Mutations in a nanobody designed against a UPF0102 protein

The target is the UPF0102 protein UX98_C0014G0012 from the Parcubacteria group.

Target sequence: MWWGKDPILPDWNSRKAVGQWGEEVAALYLKNKGYIIVARHWTHRIGELDIVTRGKDGRIIFVEVKTRTSNRFGSPEDAIGPWKQERLRRTANVYMLKNRLQDVPYQIDSVAVIYDYALKQTTIRHLENVINADR

Starting nanobody, numbered sequentially along the chain: QVQLQESGGGLVQPGGSLRLSCAASGSILSNSLVGWYRQAPGKQREPVAISPSASNLKYAEPVKGRFTISRDNAQNKVYLQMNSLKPEDTAVYYCWLLNSVLATLSWGQGTQVTVSS

This is the structural model for those sequences.
């Protein structure tokens, strides 16, 4: 089914359900912004990619999805640590090679899907190009 | 801050029709992904229809050919036309809206549809 899970509220007691919810909301958000989703849950021995998209200019955009409740502290808790950054960069490079896209530019974005209990509203924070690919 | 209000539910006989309305606060529909979910008693919410754009409409298999989602940007409303209603369509129907500019997902309080002879 195109939308799969209920994008409004997950079962907060299930980490799997919360993760799936966040990714579904992120996918809806990216589609509504005009991104073309080319892969989800892409897995390789060295790592995983949450959402792979293609922008209007043909650039590949890898999107790391984070889910949380209430964003009282801003971006610092949403930062991707150096270890995760390197794993994402390596995994993205493998994806590009396996798909014969080595001449195509790419970037890595993050999308935080944040449920605010007080407002009973979901907020999406999209940060573009959060990991320098240098390729 | 987007507020949504559903209306148009009620009691209808099998084979009948209803048109649900969802009024959104502000003039936000042109930048929004909209849809409808429903929840029958004792069941999980399930998708009904989604309008990613005016030209790309999607429907859950049980309602295909019977339900039509549409928009009226001038009135800032979303509609669900429900034809050939069946008892299994009995549920609370919720509209929801994802706005790209505000980067928010909101939903309404729901409207009851009961299909019974």
């Amino acid at each position: 089914m195109w939308w799969g899970k209920d994008p409004i509220l997950p079962d907060w007691n299930s980490r799997k359900a919360v993760g799936q919810w966040g990714e579904e909301v992120a996918a809806l958000y990216l589609k509504n912004k005009g991104y073309i989703i080319v892969a989800r849950h892409w897995t390789h021995r060295i790592g995983e990619l949450d959402i792979v998209t293609r922008g209007k200019d043909g650039r590949i955009i890898f999107v790391e999805v984070k889910t949380r409740t209430s964003n009282r502290f801003g971006s610092p808790e949403d930062a991707i640590g150096p270890w995760k950054q390197e794993r994402l960069r390596r995994t993205a490079n493998v994806y590009m090679l396996k798909n014969r896209l080595q001449d195509v530019p790419y970037q890595i974005d993050s999308v935080a899907v944040i449920y605010d209990y007080a407002l009973k509203q979901t907020t999406i924070r999209h940060l573009e190009n959060v990991i320098n690919a240098d390729r | 801050q987007v507020q949504l209000q559903e209306s148009g539910g009620g009691l209808v006989q099998p084979g009948g029709s209803l048109r649900l309305s969802c009024a959104a606060s502000g003039s936000i529909l042109s930048n929004s992904l909209v849809g409808w979910y429903r929840q029958a008693p004792g069941k999980q919410r399930e998708p009904v229809a989604i309008s990613p754009s005016a030209s790309n409409l999607k429907y859950a298999e049980p309602v295909k050919g019977r339900f039509t989602i549409s928009r009226d940007n001038a009135q800032n409303k979303v509609y669900l036309q429900m034809n050939s209603l069946k008892p299994e369509d009995t549920a609370v129907y919720y509209c929801w809206l994802l706005n790209s500019v505000l980067a928010t997902l909101s939903w309404g309080q729901g409207t009851q549809v009961t299909v019974s002879s």

All structures and outcomes here are computed predictions, and none has been measured.

The likely effect of S32T is that binding gets much weaker. In the starting design, which is the first parent, Ser32 of CDR1 only grazes the target's Asn32. Threonine keeps the hydroxyl and adds a methyl group, yet the model can no longer place the binder reliably. So slight a contact does not explain the loss, though a branched side chain might disturb the loop.

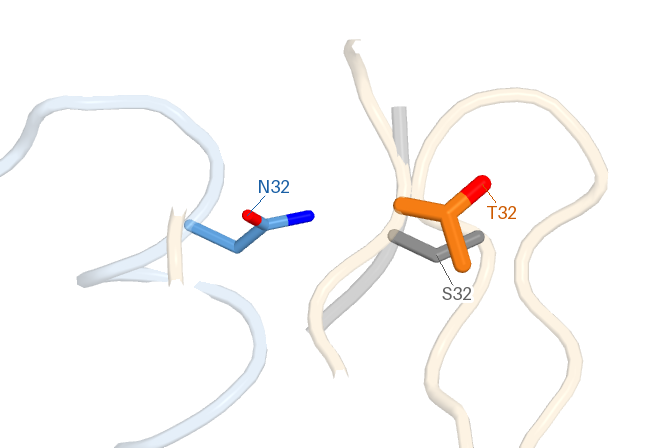
S32T beside the target's Asn32, with the old side chain in gray, the new one in orange and target residues in blue. Throughout, dashed lines are the polar contacts of just the one model drawn; the description keeps to bonds found in a majority of the models.

For I50A+P52L+L98F, the prediction is a large regression from the parent. In CDR2, Ile50 lies against the target's Trp2 and Trp3, and Pro52 brushes Trp2. In CDR3, Leu98 rests on Leu28 and Tyr29 of a target helix. The mutant has no dependable binding mode. Alanine may leave the tryptophans uncovered, or phenylalanine may crowd the helix, but the mutations cannot be judged separately.

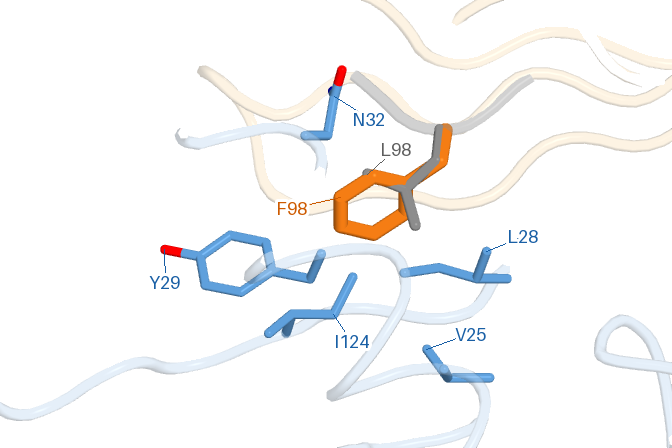
L98F laid onto the parent's pose, with target residues Val25, Leu28, Tyr29, Asn32 and Ile124.

With Y59F included, the binder is expected to underperform the parent. Tyr59 of CDR2 makes only glancing contact with the target's Trp3, and removing its hydroxyl leaves the complex uncertain. The contacts offer no clear cause.

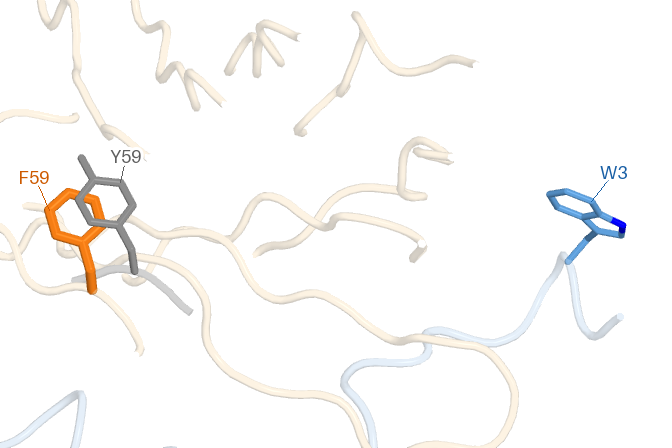
Y59F near the target's Trp3.

The predicted effect of K58Q+T104E+L105I on affinity is strongly detrimental. The parent's Lys58, in CDR2, lies against the target's Trp2, and Thr104, in CDR3, against Gln121. Its neighbor Leu105 packs on the target's Val25 and Thr122 and pairs with Thr122 through a backbone hydrogen bond. No convincing complex emerges for the mutant. Losing a positive charge beside an aromatic ring, adding a negative charge and reshaping the leucine are all possible causes.

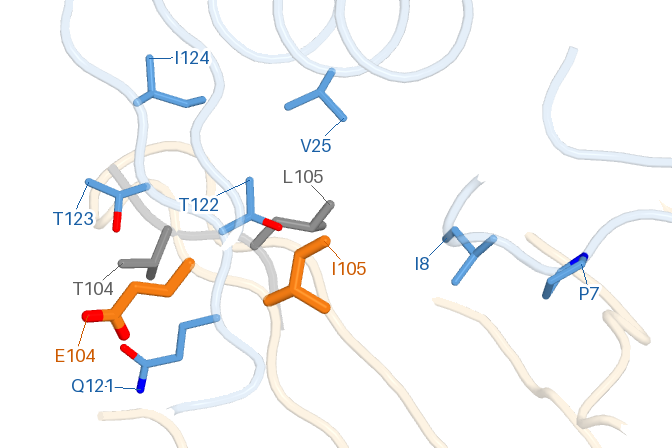
L105I and T104E, with target residues Pro7, Ile8, Val25 and Gln121 to Ile124.

L105N seems, in the model, to diminish affinity sharply, and the binder finds no settled position. Asparagine is close to leucine in size and could in principle make the same backbone bond to the target's Thr122. Its polar amide, however, is a poor partner for the target's Val25, which suggests that this site needs nonpolar packing.

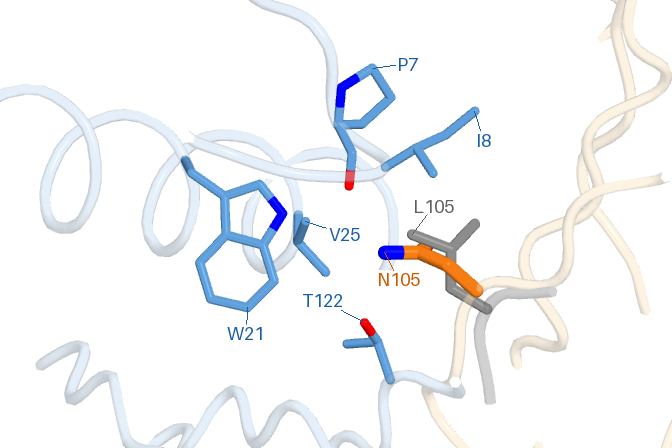
L105N laid onto the parent's pose, with target residues Pro7, Ile8, Trp21, Val25 and Thr122.

The likely effect of I28V+L33I+P52F is that binding gets stronger. In CDR1, residue 28 has no lasting contact with the target before or after, while Ile33 covers the target's Leu28 and Asn32 just as leucine did. Where Pro52 skimmed the target's Trp2, Phe52 lies against Lys31, whose long side chain can suit an aromatic ring.

Elsewhere, the binder's Trp96 gains contact with the target's Pro7, and Ser100 adds packing and a backbone hydrogen bond to the target's Asn32. The binder may sit more snugly on the helix, although no single mutation can take the credit. This design becomes the parent.

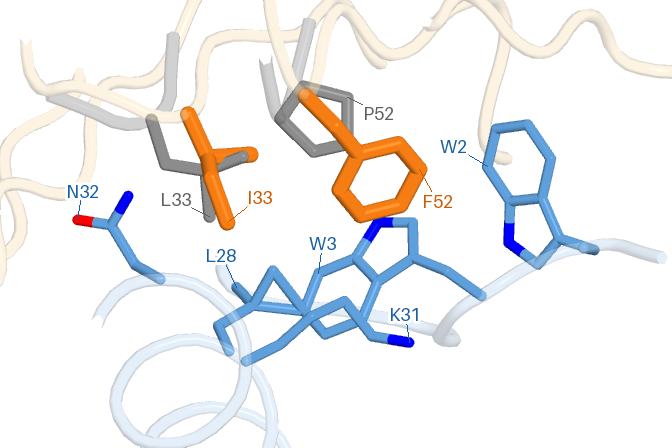
L33I and P52F, with target residues Trp2, Trp3, Leu28, Lys31 and Asn32.

For L105Y, the model reports a steep decline from the parent and no trustworthy complex. Tyrosine puts a large, flat ring with a polar tip where leucine meets the target's Val25 and Thr122. Taken with the asparagine result, this suggests that the site selects for shape as well as nonpolar character.

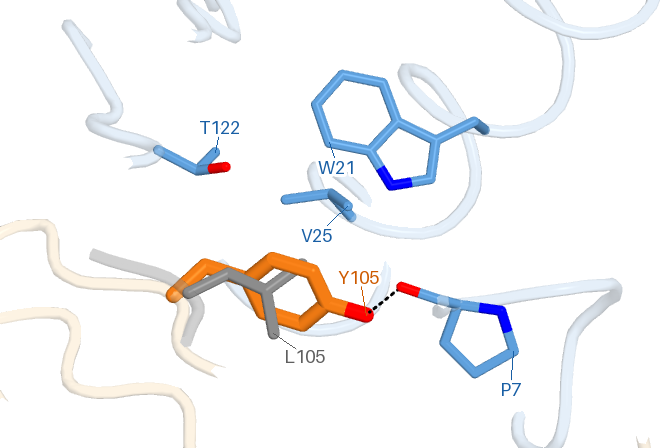
L105Y, with target residues Pro7, Trp21, Val25 and Thr122.

As long as F52Y+S100V+T104N is included, the binder is predicted to fall far short of the parent. Ser100 of CDR3 nestles against the target's Tyr29, Asn32 and Lys33 and hydrogen bonds to Asn32, while Phe52 meets the target's Lys31 and Thr104 its Gln121. The mutant cannot be placed with confidence. Valine lacks the serine hydroxyl, which makes it a plausible cause, but either of the other mutations could contribute.

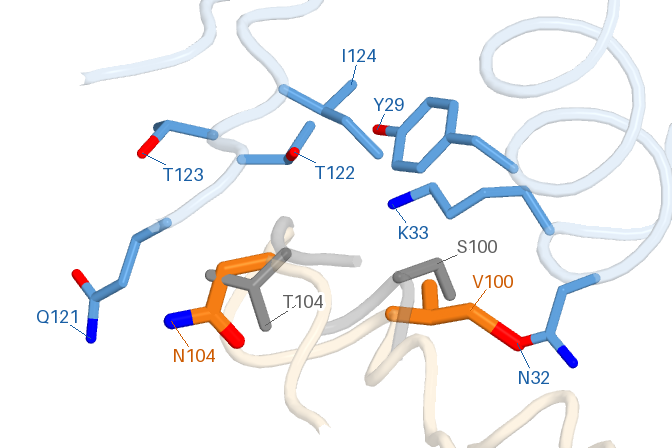
S100V and T104N, with target residues Tyr29, Asn32, Lys33 and Gln121 to Ile124.

The expected effect of S100M on affinity is detrimental. Methionine still touches the target's Tyr29, Asn32 and Lys33, but the hydrogen bonds from this position to Asn32 disappear. The binder's Phe52 also leaves the target's Lys31, Leu98 leaves Asn32, and Arg45 loses a hydrogen bond to the backbone of the target's Leu9. New contact between the binder's Pro47 and the target's Gly4 evidently does not compensate. Position 100 appears to need a small hydrogen-bonding side chain, which neither methionine nor valine provides.

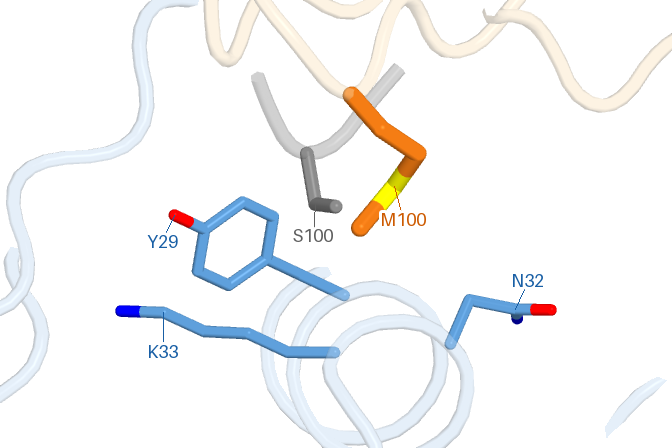
S100M, with target residues Tyr29, Asn32 and Lys33.

L29V appears to enhance predicted affinity. Neither leucine nor valine at this CDR1 position keeps any steady contact with the target, so the contacts do not explain the gain. An indirect effect on the shape of the loop is possible. The mutation is carried into the new parent.

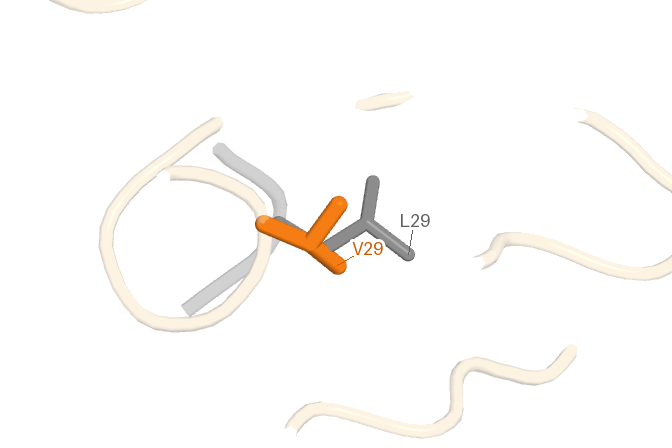
L29V, with no target residue close enough to be drawn.

The likely effect of I33P+W96Y is that binding gets far weaker. The parent's Ile33 covers the target's Leu28 and Asn32, and Trp96 of CDR3 spans the target's Ile8 and Leu28. Both mutations reduce the nonpolar surface offered to Leu28, and the binding mode becomes uncertain. This design alone cannot show which matters more.

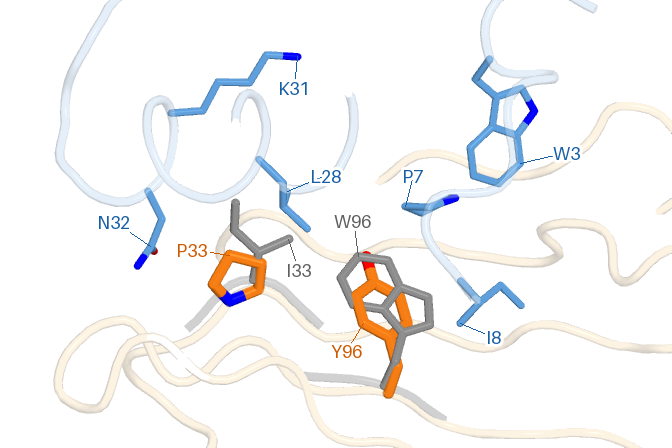
I33P and W96Y, with target residues Trp3, Pro7, Ile8, Leu28, Lys31 and Asn32.

For I33P alone, the computed result is a major regression from the parent. Proline keeps contact with the target's Asn32 but no longer reaches Leu28. The binder's Asn31 loses its backbone hydrogen bond to the target's Asn32, while Ser100 parts from the target's Tyr29 and Gln1 from Gln121. Leucine and isoleucine both reach Leu28, whereas proline is shorter, restricts the backbone and has no amide hydrogen, so it probably disturbs both the packing and the loop. It could account for the previous result by itself, leaving the effect of W96Y unknown.

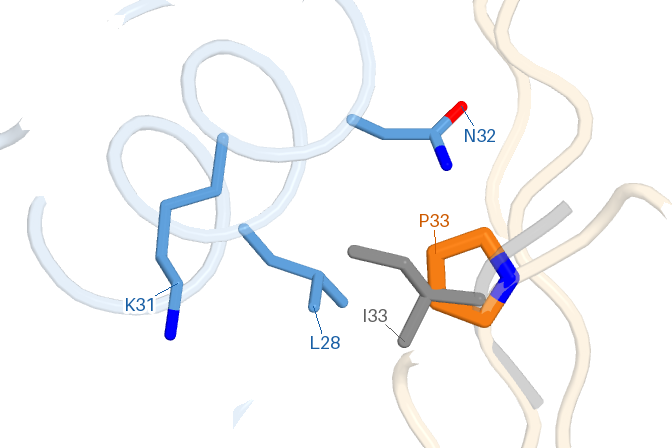
I33P, with target residues Leu28, Lys31 and Asn32.

With F52L+T104P included, the binder is expected to underperform the parent by a wide margin. In the parent, Phe52 rests on the target's Lys31, and Thr104 now only brushes the target's Thr122 and Ile124. The mutant yields no reliable complex. Thr104 lies between Ala103 and Leu105, whose backbones pair with the target's strand, so proline could distort that pairing. Loss of the ring at position 52 is not excluded by this design.

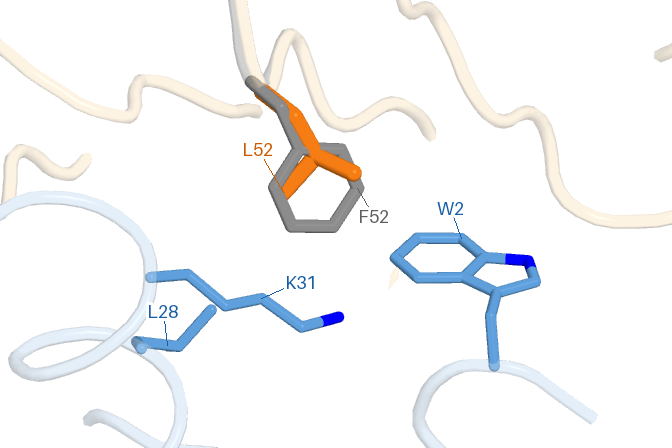
F52L laid onto the parent's pose, with target residues Trp2, Leu28 and Lys31.

The modelled effect of L98T on affinity is severely detrimental, with no well-defined pose remaining. The parent's Leu98 lies across Leu28, Tyr29 and Asn32 on the target helix. Threonine is shorter and more polar, and probably cannot cover this largely hydrophobic patch. Phenylalanine also fared badly here, though only alongside other mutations, so leucine may simply be a good fit.

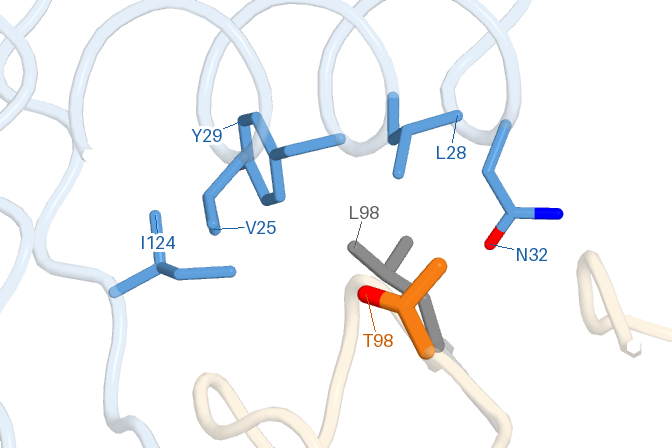
L98T laid onto the parent's pose, with target residues Val25, Leu28, Tyr29, Asn32 and Ile124.

N31S+F52L seems to raise affinity in the prediction. Ser31 of CDR1 retains the backbone hydrogen bond that asparagine made to the target's Asn32. Leu52 gives up the contact with the target's Lys31 and only grazes Leu28, and the binder's Leu105 loses its packing against the target's Thr122 while keeping the backbone bond.

These contacts do not explain the gain, and neither mutation is isolated. The result does show that a ring at position 52 is dispensable in this setting, and it points toward T104P as the cause of the loss with F52L+T104P. This design becomes the parent.

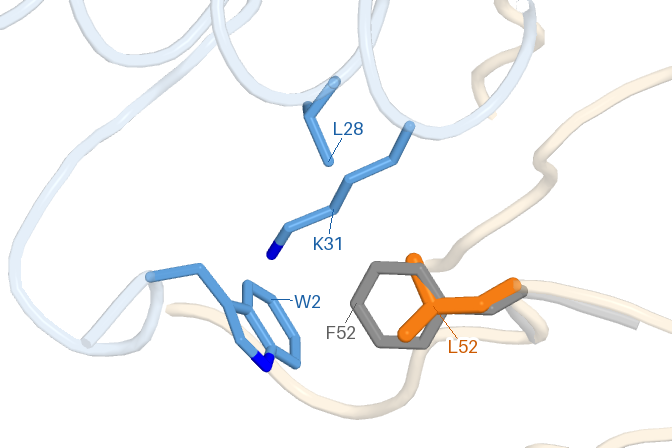
F52L, with target residues Trp2, Leu28 and Lys31.

The likely effect of L105A is that binding weakens greatly. Leu105 now packs on the target's Pro7 and Val25 while its backbone pairs with Thr122. Alanine's methyl group is probably too short to fill this space, and the model loses confidence in the complex. Smaller, larger and more polar side chains have thus each fared far worse than leucine when introduced alone.

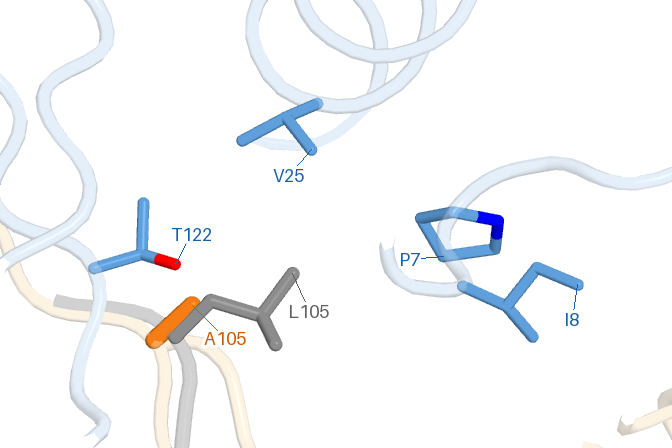
L105A, with target residues Pro7, Ile8, Val25 and Thr122.

The best design overall carries I28V+L29V+N31S+L33I+P52L relative to the starting nanobody. It is predicted to bind far better than the start, and its interface is modelled with confidence.

Final sequence: QVQLQESGGGLVQPGGSLRLSCAASGSVVSSSIVGWYRQAPGKQREPVAISLSASNLKYAEPVKGRFTISRDNAQNKVYLQMNSLKPEDTAVYYCWLLNSVLATLSWGQGTQVTVSS

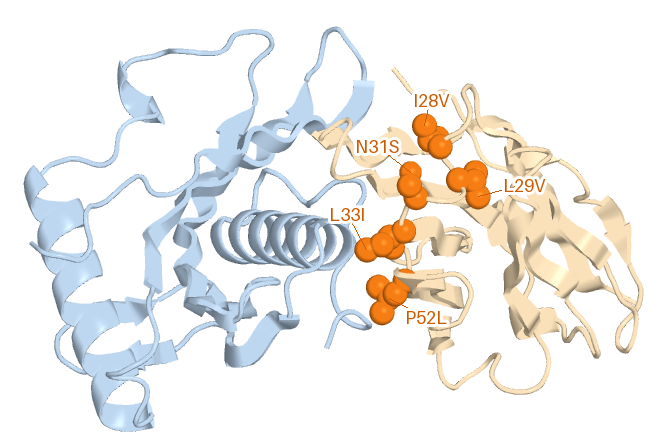
The final complex, with the target in pale blue, the binder in pale orange and the side chains that differ from the start as orange spheres.

Against this target, the predictions favor keeping CDR3 intact and making modest changes in CDR1 and at position 52. The target helix is best met by binder Leu98 over Leu28 and Tyr29, an aliphatic leucine or isoleucine at binder position 33, and a small hydrogen-bonding serine at 100 facing the target's Asn32. The target strand pairs through Ile124 and Thr122 with the backbones of binder Ala103 and Leu105, and that leucine also fits against the target's Pro7 and Val25.

The target's N-terminal loop is met by binder Pro47, Ile50 and Lys58 around Trp2 and Trp3, by the aromatic Tyr37, Trp96 and Trp107 around Ile8, and by the positive Arg45, which forms a salt bridge with Asp6. These contacts persist, though none of these binder residues was mutated alone. The predictions disfavor proline at binder position 33 and probably at 104, methionine at 100, threonine at 98, and any of the tested replacements for Leu105. They also favor retaining the binder's Ser32 and Tyr59, where even conservative mutations are costly despite little contact with the target.